User: How does a small helical binder grip a site where exposed aromatic and greasy side chains lie among acidic residues and glycine-rich loops? The target is a Knr4/Smi1-like domain-containing protein from Deinococcus.

Target sequence: MSGIARAWERIEAWYAAQNAADRLLPGATPEQITALEGFLGFALPAELNESLLRHDGSQEGGWPTGTLLGTAGIQSEADTWRDLLGRGMFAGNADHDASEGRDEIRRGWWAHGWIPLDADGAGNGAAIDTTPGPAGRAGQVIDMDHEVGPSGPQHPTLAAYLHAIADRLDAGELVMDAGELTEAPGT

Starting minibinder: MSELERRHAEKRKEKLLELADETDDEKKVFDYFVFIGKLYRQALKEGIDPEELDDEAEKIKELVKEGFDGEELEEVLEELREERRR

Modelled complex:
Amino acid sequence: MSGIARAWERIEAWYAAQNAADRLLPGATPEQITALEGFLGFALPAELNESLLRHDGSQEGGWPTGTLLGTAGIQSEADTWRDLLGRGMFAGNADHDASEGRDEIRRGWWAHGWIPLDADGAGNGAAIDTTPGPAGRAGQVIDMDHEVGPSGPQHPTLAAYLHAIADRLDAGELVMDAGELTEAPGT
Amino acid sequence: MSELERRHAEKRKEKLLELADETDDEKKVFDYFVFIGKLYRQALKEGIDPEELDDEAEKIKELVKEGFDGEELEEVLEELREERRR
């Protein structure tokens, strides 16, 4: 069983215990995967392909950061960032702010090889970085923050990202309230 | 992604890029990204059609262009939410 499947089993068990299994969407079709790859211009990392085939993201509000993006959401989020990049909106931010991961993450506020992974809808979220800096690793998970720019890597792999989510769920750090995942009181 | 959710995302992008075409001020574009995102996310939770939000999106854009700070924009966003719920 893959690290992706193990992580998802943990997350699924927690969501089921909360009567919230429907907040995790069904898996994407191969056609949806192919369409996303056509938009991105490259094949998905194997871990992301496996993850999307199991769950094509979450319902809005059903993930700690807001939404785990499915194929349509990944394309929509990447399209927005790529359009802003193409308009020169990051010219004043040639070096991302002095944050962690300077040698691990290539310079700039967006790159075509970044794949949005989750999003709050307001310019923040995690991304899978397929074009890292010289000290980074392809497939590393970075954060993008609208005010600070990229930071991290927060996780070396997508499986590690998912296991970290499962760890927070198992630790009681989050609660499901009316279909929305929020911080537990007193944490 | 639901059809309503998809339409919210498309409209939000449209509004964001309209401001990006109107100014070179990167901070204002990113401030708008934040607050337009919050507007559409709130409205999605309420089941509101994104076409109904044009006046609110324009109000937020005007205040961002005038240089309202994050606290002021948060207050405006809450006022708009309360007005919708009446």

Model: It has to cover the nonpolar surface, accommodate the charges and fit against loops that offer mostly backbone. Here the binder's first two helices make nearly all the contacts. Every structure and outcome we discuss is computed, with binding inferred from modelled complexes rather than measured.

User: Should the first step, L17F, be considered a downgrade from the starting design?

Model: Yes, a predicted downgrade. L17, on the binder's first helix, rests against target D83 and R87. Phenylalanine keeps both and also reaches L84, so the contacts do not explain the loss. The substitution is dropped.

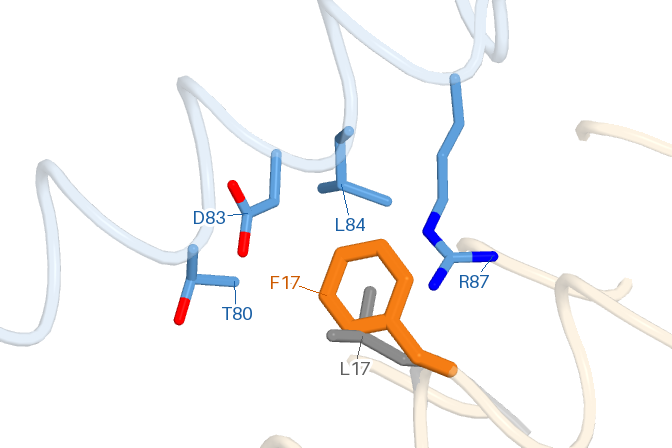
L17F beside target T80, D83, L84 and R87, with the old side chain gray, the new one orange and target residues blue. Each close-up shows one of several predicted models, with close polar atoms joined by dashes; the text follows the consensus of the predictions, so the two can differ.

User: Would you expect V34A to loosen the binder's hold?

Model: No, the modelled hold tightens. On the second helix, alanine touches target H146 just as valine does, although binder F30 loses contact with target W81. A smaller, helix-friendly residue may sit more easily against this loop. V34A enters the working design.

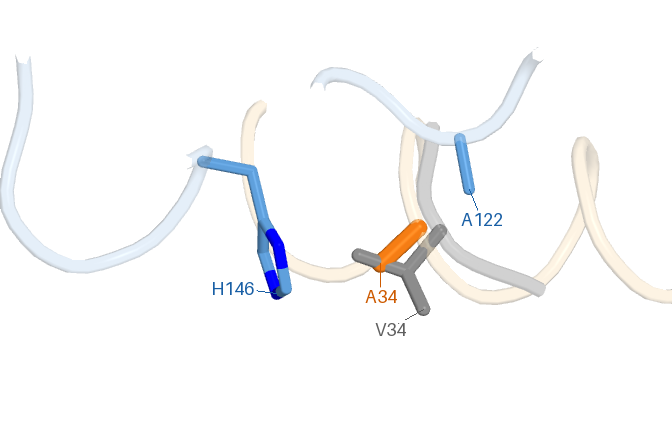
V34A with target A122 and H146.

User: Would swapping in L16M, E26T and G37A together improve our hit?

Model: No, a large predicted setback. The binder shifts position, and its residue 16 moves from target L84 to T80. E26 lies against target M89 and F90 and hydrogen-bonds to that loop's backbone; threonine retains only a bond to M89 there and leans on H146. A37 finds no stable partner. The blame cannot be divided, and none is kept.

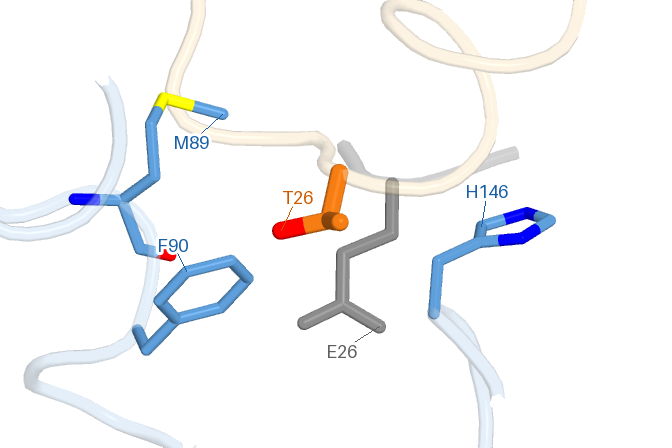
E26T with target M89, F90 and H146, the old binder overlaid on the new pose.

User: Is E26R alone a downgrade from the working design?

Model: Yes, a large one in the predictions. Arginine reaches target N93 and W109 but gives up M89, F90 and the backbone hydrogen bonds. Binder F33 also loses target W81. The new partners apparently cannot make up for leaving the M89 loop, so E26 stays.

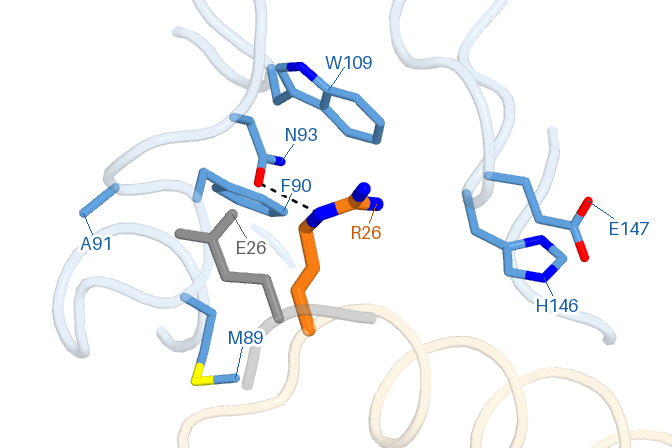
E26R with target M89, F90, N93, W109 and neighbors.

User: Would R12S loosen the hold?

Model: Yes, the computed hold loosens sharply. From the first helix, R12 extends to target G121. Serine makes no lasting contact, and binder F33 loses target A122. Reach probably matters here, as may positive charge near an acidic surface. R12 stays.

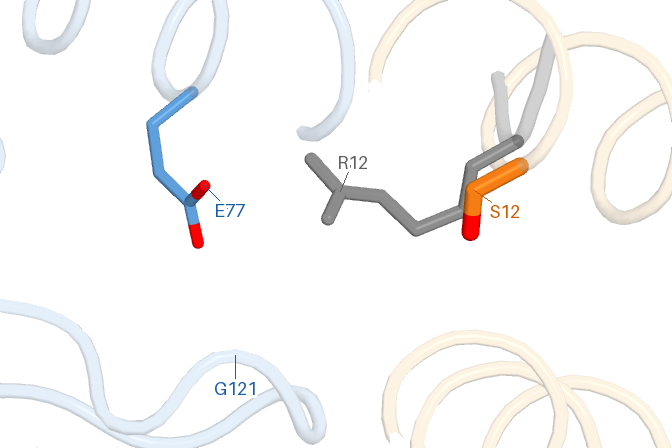
R12S with target E77 and G121.

User: Would the G37Y variant improve our hit?

Model: No, it is predicted to be a major setback. G37, on the second helix, only grazes target G121 and A122. Tyrosine meets G121, but binder K13 loses target D79, and binder L17 and F33 both lose L84. The ring may wedge the helices away from the surface. Glycine remains.

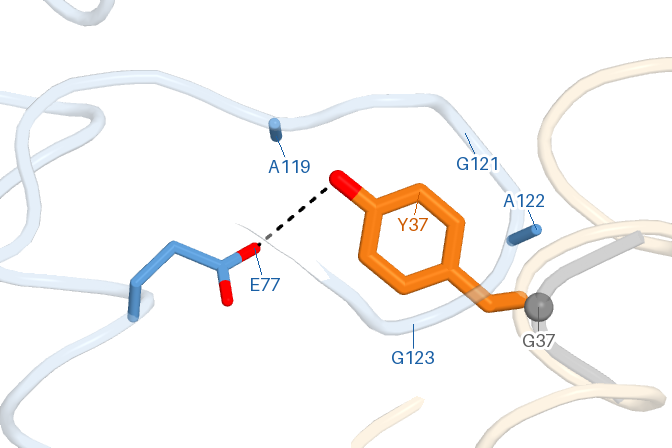
G37Y with target E77 and the A119 to G123 stretch.

User: Should E26Q, K45R and G70E together count as a downgrade?

Model: No, a predicted upgrade. Glutamine keeps target M89 and F90, trading the backbone bonds for a hydrogen bond to N93. R45, on the second helix, keeps lysine's salt bridge to target E180 and adds one to E60. E70, on the fourth helix, brings a like charge near target E147. The first two changes look helpful, but this step isolates neither. All three carry forward.

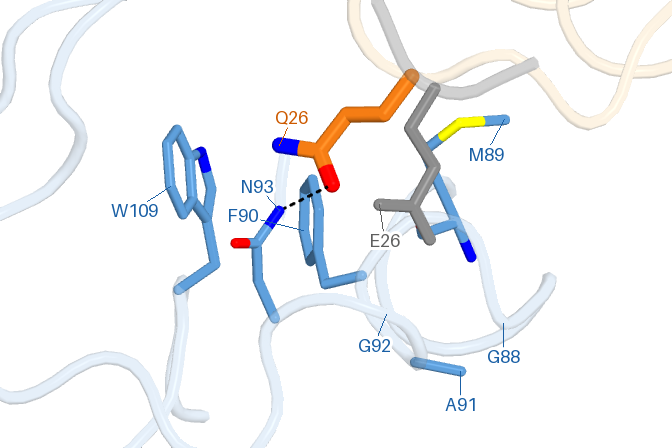
E26Q with the target's G88 to N93 stretch and W109.

User: Would you expect R45H to loosen the hold?

Model: No, the predicted hold is about unchanged. Histidine gives up the salt bridges but hydrogen-bonds to target E60, while binder R41 picks up E180. That neighbor may be compensating. The working design keeps R45.

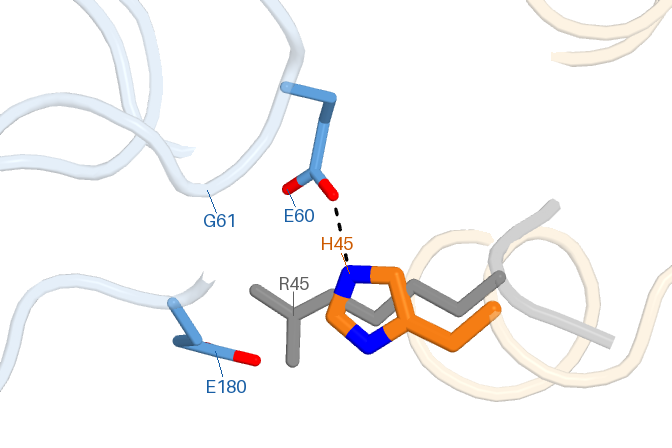
R45H with target E60, G61 and E180.

User: Would swapping in F30M improve our hit?

Model: Yes, a predicted improvement. F30, on the second helix, sits among target W81, L84, F90 and H146. Methionine loses L84 but keeps the rings, and an unfavorable approach between binder D31 and target E147 disappears. A flexible sulfur-bearing chain may fit among those rings better than another rigid ring does. M30 is adopted.

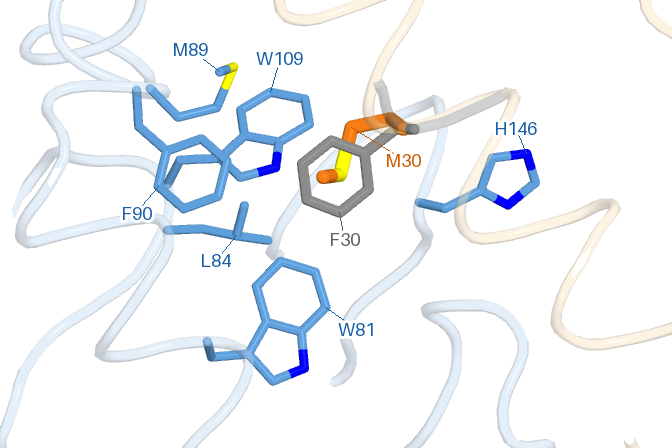
F30M with target W81, L84, M89, F90, W109 and H146.

User: Is R41K a downgrade?

Model: No, essentially a lateral move in the models. On the second helix, R41 forms a salt bridge with target E60. Lysine instead lies against E60 and hydrogen-bonds to the backbone of target D120, seemingly an even trade. R41 stays.

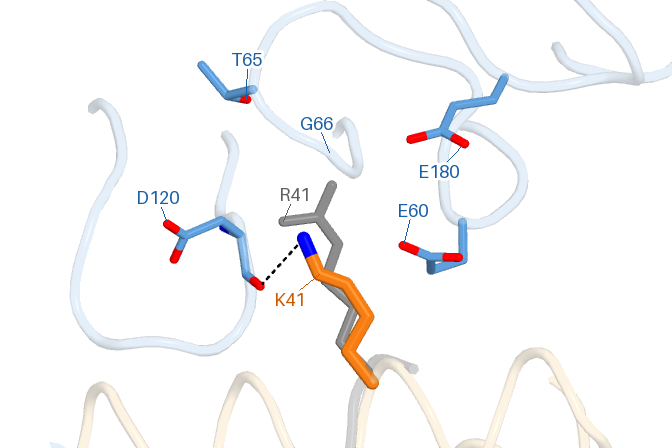
R41K with target E60, T65, G66, D120 and E180.

User: Would R12E, Q26E and A34L together loosen the hold?

Model: Yes, the modelled hold is much looser. In the working design, R12 pairs with target E77 and hydrogen-bonds to the G121 backbone; glutamate loses both. E26 retains target M89 and F90 but loses N93 and W109, while L34 still touches H146. The charge reversal is a plausible culprit, though it is not isolated. All are discarded.

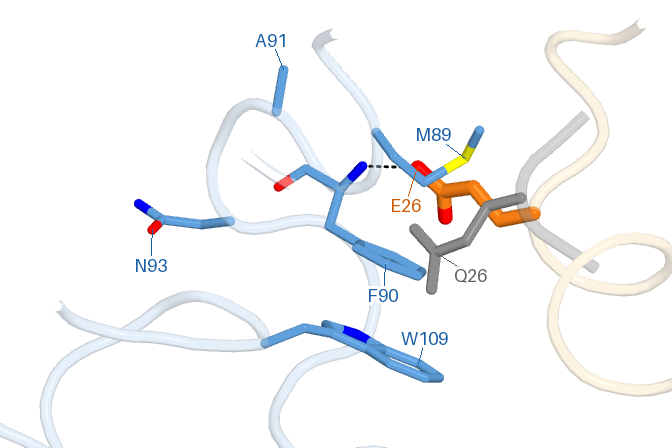
Q26E with target M89, F90, A91, N93 and W109.

User: Would M1Y, F33N and A34V make a better hit?

Model: No, a predicted setback. At the binder's tip, tyrosine touches target A72 as methionine does. F33, on the second helix, spans target T80, W81, A122 and G123, and asparagine holds none of them. V34 adds target A122, yet reverses an earlier favorable substitution. Either of the last two could be costly, and the working design stands.

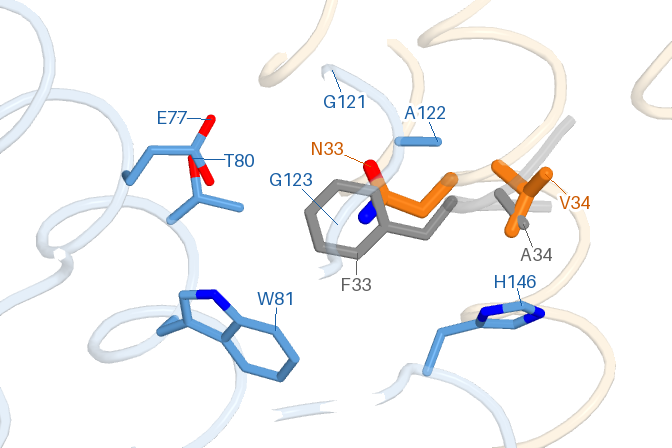
F33N and A34V with target T80, W81, A122, G123, H146 and neighbors.

User: Should L17V be considered a downgrade?

Model: No, it is computed to be roughly level. Leucine now touches target D83, L84 and R87, whereas valine reaches only R87. Together with L17F, this suggests that broader coverage here earns little. L17 stays.

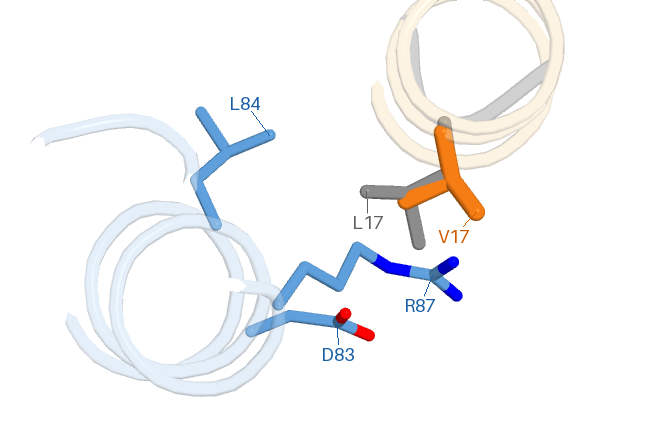
L17V with target D83, L84 and R87.

User: Would you expect E5Y, R12H and D21K to loosen the hold?

Model: Yes, it is predicted to loosen. All lie on the first helix. Y5, like the glutamate, only skims the target. H12 loses target E77 and the bond to G121, and K21 turns a salt bridge with target R87 into a meeting of positive charges. Either loss could matter, and none of these is kept.

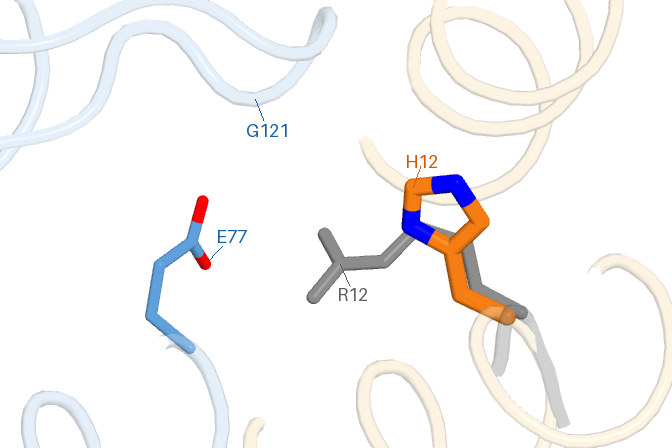
R12H with target E77 and G121.

User: Would swapping in R12K, K13E and D21N improve our hit?

Model: No, the predicted change is lateral. K12 loses target E77 but keeps the G121 backbone bond, and N21 hydrogen-bonds to target R87. E13 replaces salt bridges to target D79 and D83 with like-charge approaches, and the contacts do not show why that is tolerated. Reaching G121 may matter more than these ion pairs. The working design is unchanged.

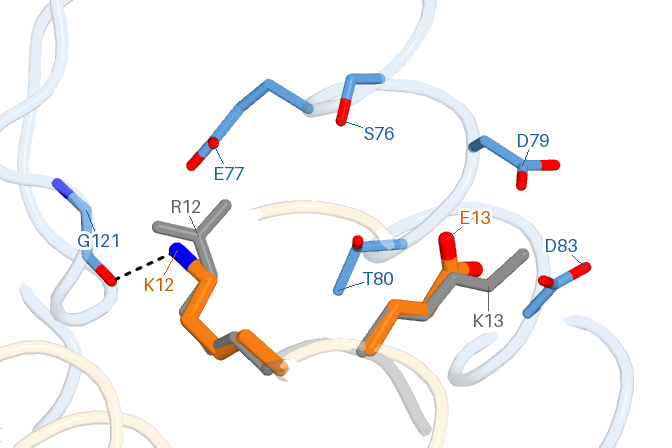
K13E and R12K with target S76, E77, D79, T80, D83 and G121.

User: Is E70G a downgrade?

Model: No, another level prediction. Glycine removes the like charge near target E147 and makes no steady contact itself. This suggests the earlier gain came from E26Q, K45R or both. E70 stays.

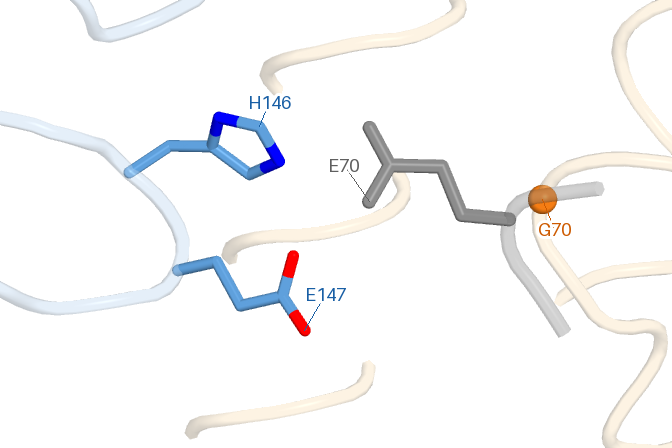
E70G with target H146 and E147.

User: Which design is best overall?

Model: The one carrying E26Q, F30M, V34A, K45R and G70E. It is predicted to be far better than the start, with a confidently modelled interface.

Final sequence: MSELERRHAEKRKEKLLELADETDDQKKVMDYFAFIGKLYRQALREGIDPEELDDEAEKIKELVKEGFDEEELEEVLEELREERRR

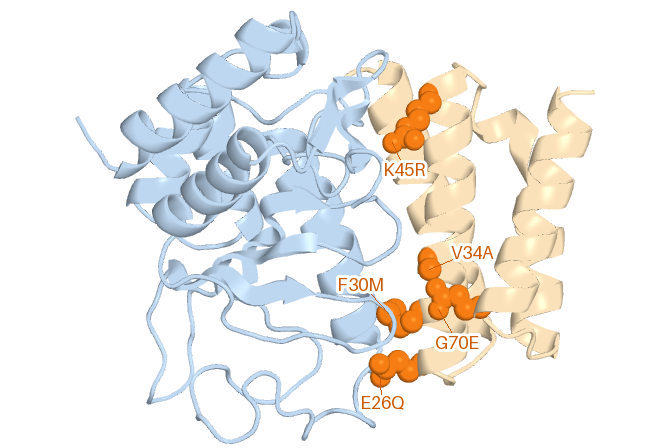
The final complex, with the target pale blue, the binder pale orange and side chains that differ from the start as orange spheres.

User: What does this target want from a binder?

Model: The predictions favor a nonpolar center with polar edges. On the binder, that means methionine at 30 among target W81, F90 and H146, and probably a large hydrophobe at 33 over W81 and A122. They favor small residues nearby, alanine at 34 and glycine at 37.

Binder position 12 seems to need a long, positive side chain that reaches target G121, and position 26 a glutamine or glutamate lying along target M89 and F90. Arginines at 41 and 45 suit the acidic patch of target E60 and E180, though lysine at 41 or histidine at 45 does about as well. Position 70 appears to contribute little.

The models argue against serine at 12, arginine at 26, phenylalanine at 17 and tyrosine at 37. As those last two show, an added contact need not improve predicted binding.